The binder covered a patch of a bacterial alkaline-shock protein made up of an exposed strand near the N-terminus, the helix after it, and the end of a later helix with its adjoining loop. The structures here were computed rather than measured, and each change in binding reflects only how a predictive model judged that variant's interface.

Target sequence: MIQARDLGRIEVSRHVVATIAGHAAAGCYGVVAMAARGLRDGLAERLHRDKLHRGVEVEVREDGIAVSLYVIVEYGTRVSEVAHNLSNAVRYSVERTLGLPVVEVNVNVQGIHISGGSGS

Starting binder: SNIELSREQAARLLRKIMRIEENGRVLASETVVNADGNIEERVYFEVDGILFLLRQFREDGEVVYHLDVVD

Structure prediction before any mutation:
């Protein structure tokens, strides 16, 4: 019997959305890391205390959710293809898990990783 | 800050979570008295490797469900 569940409201932490998005993005080919880079030095990052997670920002809109990703990509990959795949993966994961529409995914490349080590 | 779902969105998400409960996919559940002195029901479940916590409690006479992740 779910009569009590018919009363009330649901609140979802922005942390939930950011975690789902970051998890999906980190698993994409060509993405080396999620990087929360402030627009300035480390002092500026301390002033942005409402950022939910490293490399993911979530905006709630009337028609759905907008997600901004801040990533470091692997040298030699096609950035446009990485961004396209990231957008699709994040949208799929958020919508599948929460049932909330993702109306925009912004991919911001913060840097390029060049593998400096020889494998062996 | 939290995202308050529309009534339709909330119904859809709760039905999904209730289906997880009905299928025996809940990892744990507990009943506690929270910091405000209210009875709070907690349900833990996993989707795609992410551990979720659904809390149900009463706030200002209204039933509230709050979805969070467990890091």
């Amino acid at each position: 019997m779910i009569q009590a569940r018919d009363l009330g409201r649901i609140e979802v932490s922005r942390h939930v959305v950011a975690t789902i998005a970051g998890h999906a993005a980190a698993g994409c080919y060509g993405v080396v890391a999620m990087a929360a880079r402030g627009l300035r030095d480390g002092l500026a990052e301390r002033l942005h205390r409402d950022k939910l997670h490293r490399g993911v920002e979530v905006e709630v809109r009337e028609d759905g959710i907008a997600v901004s990703l801040y990533v470091i990509v692997e040298y030699g990959t096609r950035v446009s293809e990485v961004a396209h795949n990231l957008s699709n993966a994040v949208r799929y994961s958020v919508e599948r898990t929460l049932g909330l529409p993702v109306v925009e995914v912004n991919v911001n490349v913060q840097g390029i990783h060049i593998s400096g080590g020889s494998g062996s | 800050s939290n995202i308050e779902l529309s009534r339709e969105q909330a119904a859809r998400l709760l039905r999904k979570i209730m289906r997880i409960e009905e299928n025996g996919r809940v990892l744990a559940s507990e009943t506690v008295v929270n910091a405000d002195g209210n009875i709070e029901e907690r349900v833990y479940f996993e989707v795609d490797g992410i551990l979720f916590l659904l809390r149900q409690f009463r706030e200002d006479g209204e039933v509230v469900y709050h979805l969070d992740v467990v890091d």

Each trial placed three mutations together in the template, the best binder so far, and was compared with it.

## Trial 1: Asn2, Lys16, Asp68

The first mutations were Asn2 to His, Lys16 to Leu and Asp68 to Thr. Asn2 had hydrogen-bonded to target Glu11, and Lys16 to the backbone of target Arg96 and Thr97, while Asp68 only grazed the surface. The variant ranked worse and was dropped. His2 touched Glu11 without bonding, and leucine's side chain cannot donate hydrogen bonds, so lost polar contacts were a likely cause.

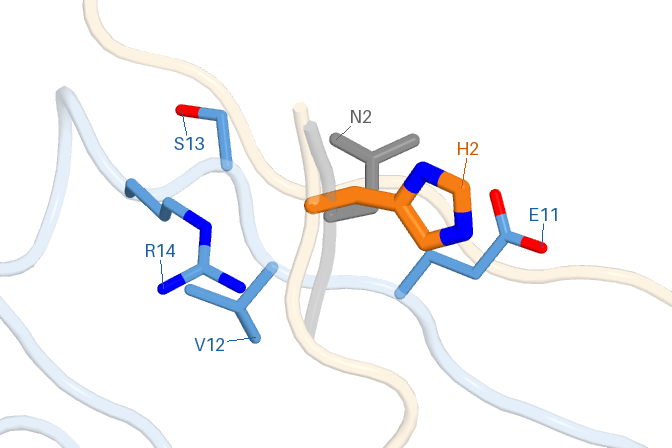
Asn2 to His near target Glu11 and Arg14, with the old side chain gray, the new one orange and target residues blue. The close-ups each come from a single predicted structure, whose polar contacts are dashed; a bond that most other predictions lack is treated as absent in the text.

## Trial 2: Leu5, Glu59, Glu62

Leu5, nestled against target Ile10, Val12 and Leu100, went to Gln. Glu59 to Ile and Glu62 to Asp altered the salt-bridge partners of target Arg9. This design came out far behind in the prediction, and the model could not place it reliably. A polar amide among hydrophobic residues, or poorer charge pairing, could have been responsible.

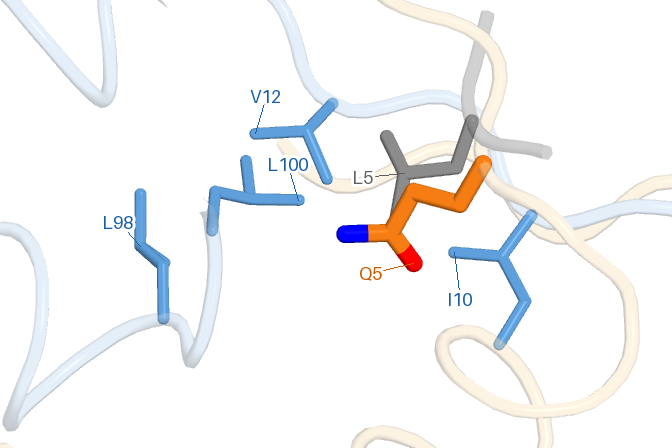
Leu5 to Gln beside target Ile10, Val12 and Leu100.

## Trial 3: Ile3, Ala10, Gln56

This trial combined Ile3 to Met, Ala10 to Leu and Gln56 to Tyr. Ile3 had rested on target Val12, Arg14 and Val60, Ala10 had touched target Ile10, and Gln56 had no steady partner. It ranked far worse. Yet Met3 reached target Val17 and Ile65, Leu10 added target Gly8 and Arg9, and Tyr56 met target Ile2. Binder Leu14 lost target Ile10, perhaps through crowding, but the contacts offered no clear explanation.

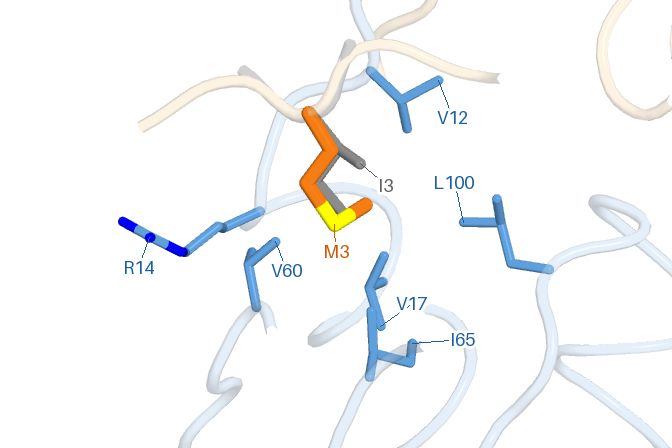
Ile3 to Met among target Val12, Val17, Val60 and Ile65.

## Trial 4: Leu14, Tyr65, Leu67

Leu14 to Val and Tyr65 to His changed two neighbors of target Ile10. Leu67 to Glu changed a strand residue lying against target Val12 and Val16. The prediction put this variant far behind. Val14 and His65 reached target Ile2 and Leu7, but Glu67 kept only its backbone bonds. A carboxylate probably suited those valines poorly.

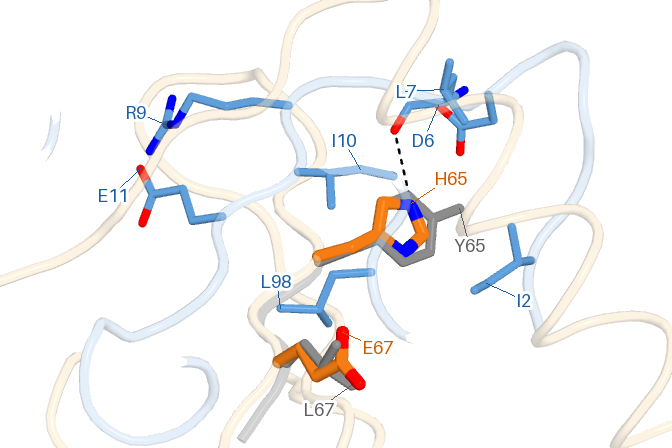
Tyr65 to His and Leu67 to Glu near target Leu7, Ile10 and Glu11.

## Trial 5: Leu5, Lys16, Phe52

Next came Leu5 to Met in the hydrophobic cluster around target Ile10, Lys16 to Arg at the end of the later target helix, and Phe52 to Asn. The phenyl ring had covered target Val16, Ile20 and Thr97. The design ranked far worse, with no dependable binding position. Trading that ring for a small polar group was the most drastic change, though the milder two could have contributed.

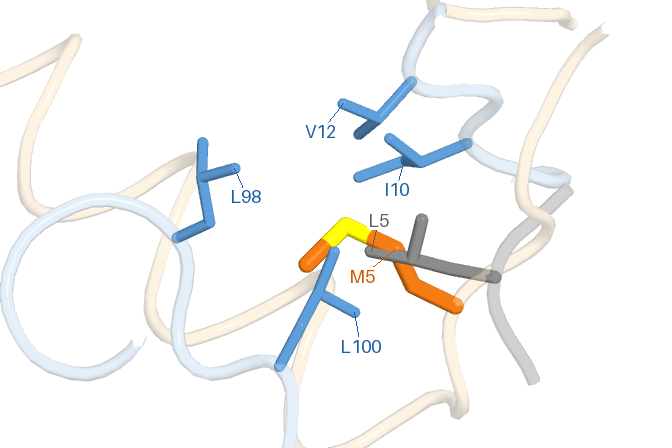
Leu5 to Met beside target Ile10, Val12 and Leu100.

## Trial 6: Ser1, Gln9, Glu22

Ser1, hydrogen-bonded to target Arg14, went to Asn, and Gln9, which touched target Leu100, went to Ser. Glu22 to Pro changed a helix residue with no lasting target contact. This combination fell far behind in the prediction. Asn1 lost the bonds to Arg14, and Ser9 exchanged Leu100 for the backbone of target Gly99. Proline, lacking a backbone NH, may also have strained the binder's helix.

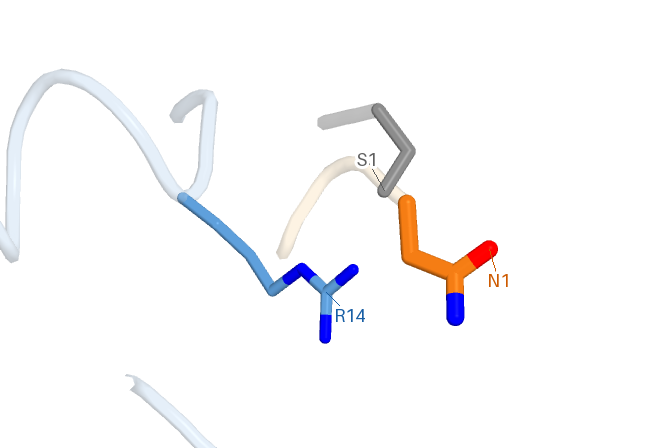
Ser1 to Asn next to target Arg14.

## Trial 7: Phe52, Tyr65, Leu67

Phe52 to Met and Leu67 to Val altered residues sharing target Val16, while Tyr65 to Glu removed a ring beside target Ile10. The result ranked worse. Glu65 kept its contacts, but Met52 lost target Ile20 and Thr97, and Val67 no longer reached Val16. Thinner hydrophobic cover over the target helix was a plausible reason.

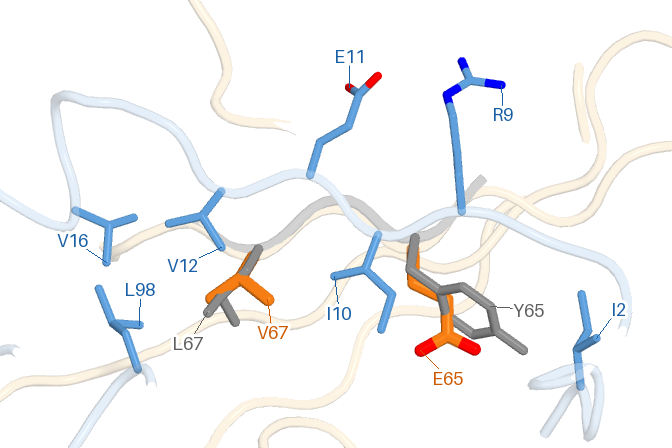
Tyr65 to Glu and Leu67 to Val near target Ile10, Val12 and Val16.

## Trial 8: Leu67, Asp68, Asp71

The mutations were Leu67 to Ile at the target's valine pair, Asp68 to Gln at a glancing contact, and Asp71 to Leu at a hydrogen bond to target His15. They came out far behind in the prediction. Leu71 left His15, and Ile67 held target Val12 but lost Val16. Isoleucine branches closer to the backbone than leucine, so shape may have mattered as well as hydrophobicity.

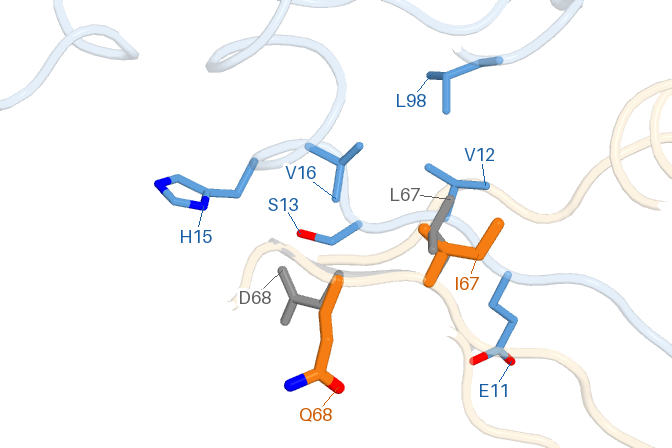
Leu67 to Ile and Asp68 to Gln near target Val12, Ser13 and Val16.

## Trial 9: Lys16, Glu59, Asp68

Lys16 to Glu reversed the charge facing the backbone of target Arg96 and Thr97. Glu59 to Ala removed a partner of target Arg9, and Asp68 to Glu lengthened a marginal side chain. The variant ranked worse. Neither Glu16 nor Ala59 held a steady contact, and Glu68 remained marginal. Exposed carbonyls at a helix end generally favor a positive donor, which may explain part of the loss.

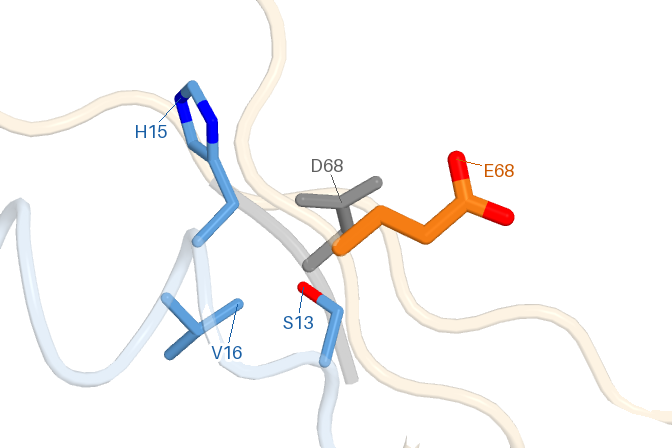
Asp68 to Glu near target Ser13, His15 and Val16.

## Trial 10: Leu5, Leu14, Asp68

Leu5 to Arg and Leu14 to Phe replaced two leucines touching target Ile10, and Asp68 to Ser shortened a residue skimming target Ser13. The design ranked far worse, and its placement was uncertain. Charge and extra bulk may have disrupted the hydrophobic cluster. Since Gln and Met at position 5 had fared similarly, leucine's particular fit was a possible common factor.

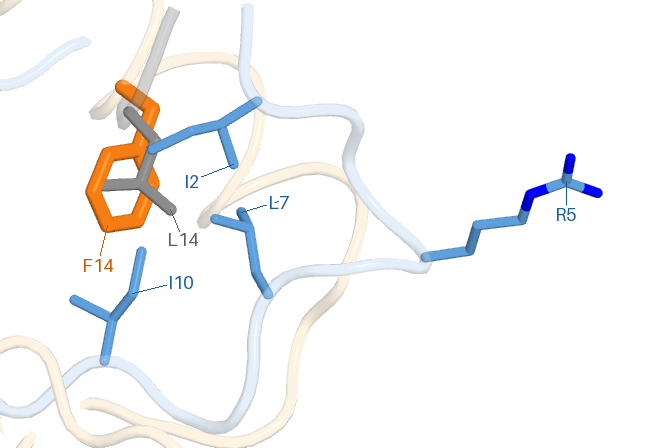
Leu14 to Phe near target Ile2, Leu7 and Ile10.

## Trial 11: Ile3, Leu14, Leu67

Ile3 to Thr, Leu14 to Gln and Leu67 to Thr put polar groups where hydrophobic ones had met target Val60, Ile10 and Val16, respectively. In the prediction this variant trailed far behind, yielding no trustworthy complex. It had probably surrendered too much nonpolar surface at once.

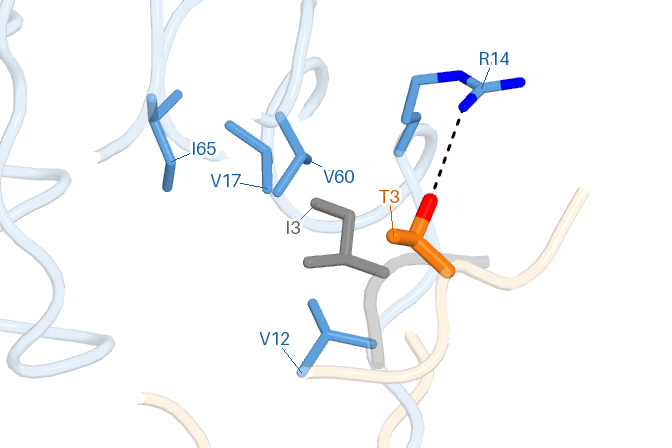
Ile3 to Thr near target Val12, Val17 and Val60.

## Trial 12: Val63, His66, Asp71

Val63, whose backbone paired with target Arg9, went to Thr. His66, lying against target Glu11, went to Ile, and Asp71, bonded to target His15, went to Glu. This design ranked better and became the template. Thr63 kept the strand pairing and touched target Asp6, while binder Tyr65 gained a bond to Asp6's backbone. Glu71 both bonded to and leaned on His15, whereas Ile66 hardly reached Glu11. Engaging the target's N-terminal loop may have helped, though no mutation was tested alone.

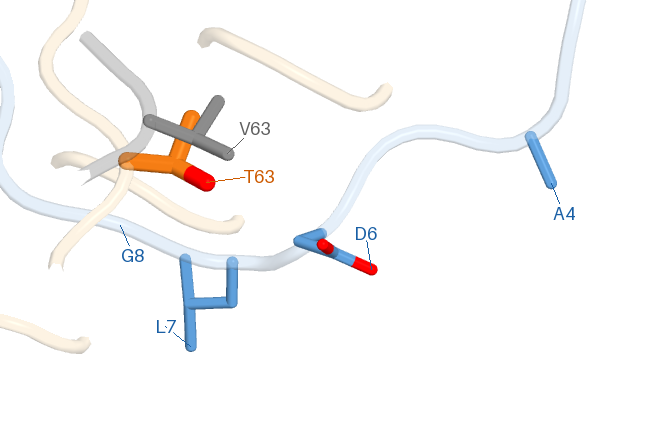
Val63 to Thr beside target Asp6, Leu7 and Gly8.

## Trial 13: Glu4, Tyr65, Glu71

Glu4 to Arg changed a residue touching target Arg9 and close to the like charge of target Glu11. Tyr65 to Arg replaced a ring contacting target Arg5, Asp6, Gly8 and Ile10, and Glu71 to Asn altered the partner of target His15. The variant came out ahead in the prediction, and all three mutations were carried forward.

Arg65 kept the strand pairing and Ile10 contact while bonding to the backbone of target Gln3, Asp6 and Leu7. A guanidinium group can donate to several carbonyls, so it plausibly secured this loop better than Tyr, His or Glu could. Arg4 merely exchanged one like-charge neighbor for another, Arg9, and Asn71 lost His15.

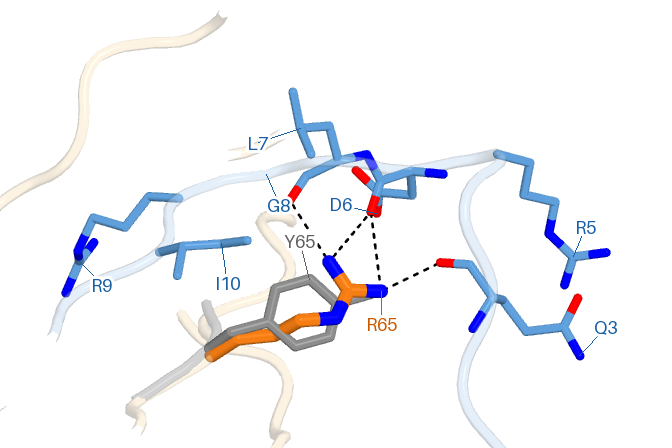
Tyr65 to Arg among target Gln3, Asp6, Leu7 and Ile10.

## Trial 14: Ile50, Arg58, Leu67

Ile50, against target Thr19, Ile20 and His23, went to Tyr. Arg58, salt-bridged to target Asp6, also went to Tyr, and Leu67, on the valine pair, went to Ser. These mutations ranked far worse than the new template. Tyr50 kept the same neighbors, but Tyr58 lost Asp6 and Ser67 lost target Val16. Both losses probably counted, and Val16 had now slipped away from every position 67 replacement that could be placed.

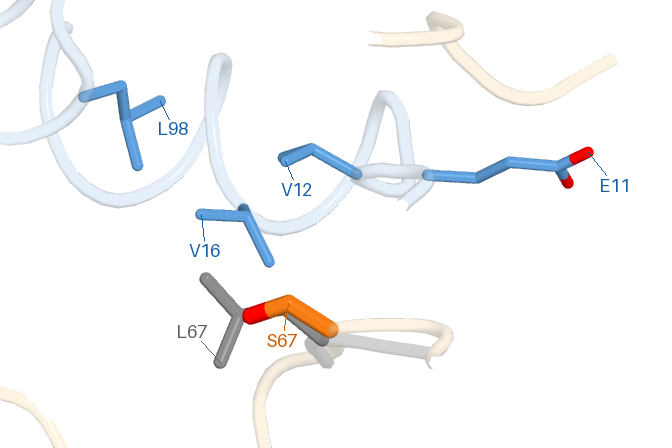
Leu67 to Ser near target Val12 and Val16.

## Trial 15: Ala10, Arg15, Met18

In the binder's helix, Ala10 to Gly removed a methyl touching target Leu7 and Ile10. Arg15 to Ala trimmed an unengaged residue, and Met18 to Glu changed one resting on target Ile2 and Ala4. The ranking was about the same, so the template stayed. Gly10 made little contact, but Glu18 bonded to the backbone of Ala4 and binder Leu14 regained target Ile10. Gains and losses may have balanced.

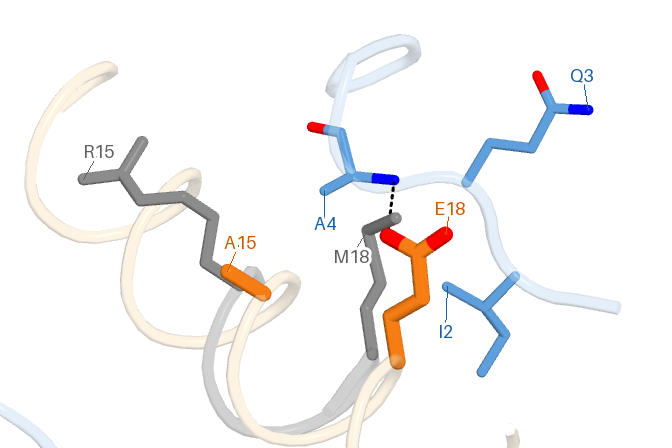
Met18 to Glu and Arg15 to Ala near target Ile2, Gln3 and Ala4.

## Trial 16: Gln9, Asn38, Glu46

Gln9 to Glu added charge beside target Leu100, while Asn38 to Arg and Glu46 to Lys changed strand residues without regular target partners. This variant came out roughly level in the prediction and was not kept. Glu9, similar in shape to glutamine, still touched Leu100, and the others stayed unengaged, which likely explained the indifference.

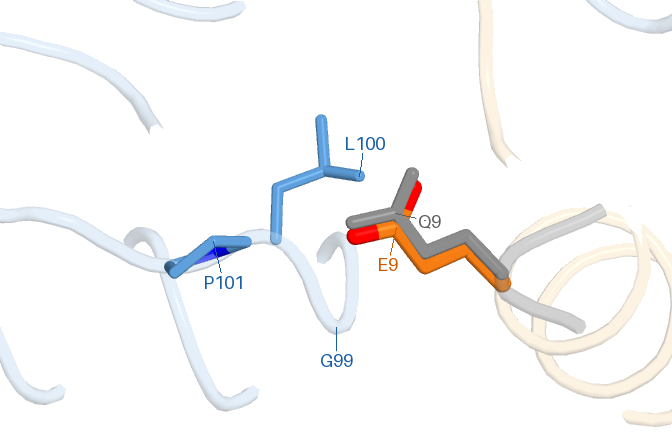
Gln9 to Glu beside target Gly99, Leu100 and Pro101.

## Trial 17: Arg7, Asn23, Leu51

Arg7, which only brushed target Leu7, went to Pro. Asn23 to Gln and Leu51 to Glu involved residues with no stable target contact. The design ranked about even, leaving the template unchanged. None of the new side chains engaged the target, and proline was perhaps tolerated because it lay near the start of the helix.

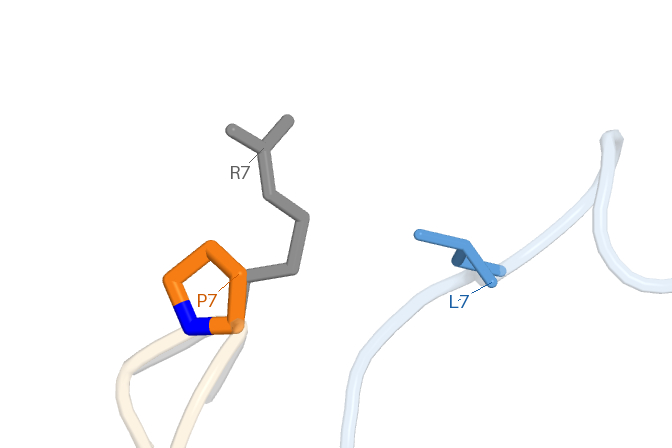
Arg7 to Pro near target Leu7.

## Trial 18: Ile3, Leu14, Glu41

Ile3 to Lys changed a residue now against target Arg14, Val60 and Ile65. Leu14 to Val shortened one touching target Ile2, Ala4 and Leu7, and Glu41 to Asn altered a faint contact with target Met1. The variant came out behind in the prediction. Of those side-chain contacts, Lys3 kept only Val60 and Val14 only Leu7, suggesting that reduced hydrophobic packing was the cost.

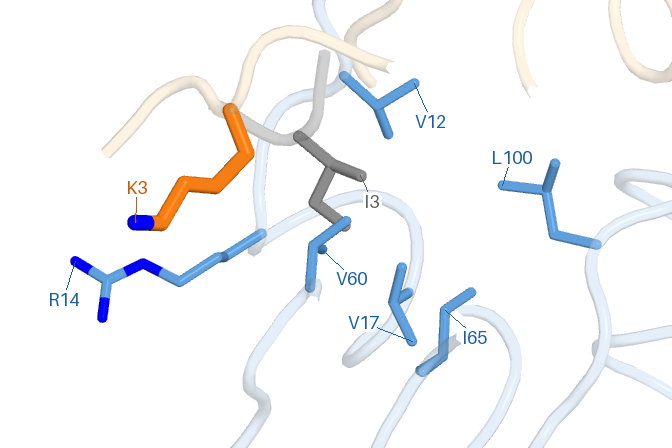
Ile3 to Lys near target Arg14, Val60 and Ile65.

## What the predictions favor

The best design came from trial 13 and ranked far better than the start, with a confidently predicted interface. It carried Glu4 to Arg, Val63 to Thr, Tyr65 to Arg, His66 to Ile and Asp71 to Asn.

Final binder: SNIRLSREQAARLLRKIMRIEENGRVLASETVVNADGNIEERVYFEVDGILFLLRQFREDGETVRILDVVN

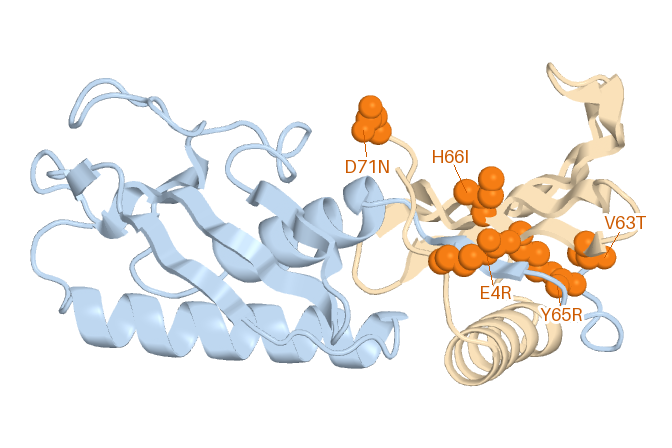
The final complex, with the target pale blue, the binder pale orange and side chains that differ from the start as orange spheres.

Because mutations came in groups, each position's role remains an inference. The predictions favored backbone pairing on both sides of the target's exposed strand, through binder positions 3 and 5 and positions 63, 65 and 67. Around it they favored close-fitting hydrophobic side chains: binder Ile3 at target Val60 and Ile65, Leu5 at target Ile10, Val12 and Leu100, Leu14 at the target's N-terminal loop, and Phe52 and Leu67 over target Val16.

Among polar contacts, they favored a long hydrogen-bond donor such as binder Arg65 for that loop's backbone, with binder Thr63 and Arg58 meeting target Asp6. They also favored binder Lys16 at the end of the later target helix and acidic residues at binder positions 59 and 62 for target Arg9.

Peripheral binder positions such as 7, 15, 23, 38 and 46 appeared permissive. The changes to avoid were polar, charged or smaller residues at the main hydrophobic positions, and even similar-sized swaps there accompanied poorer predicted binding.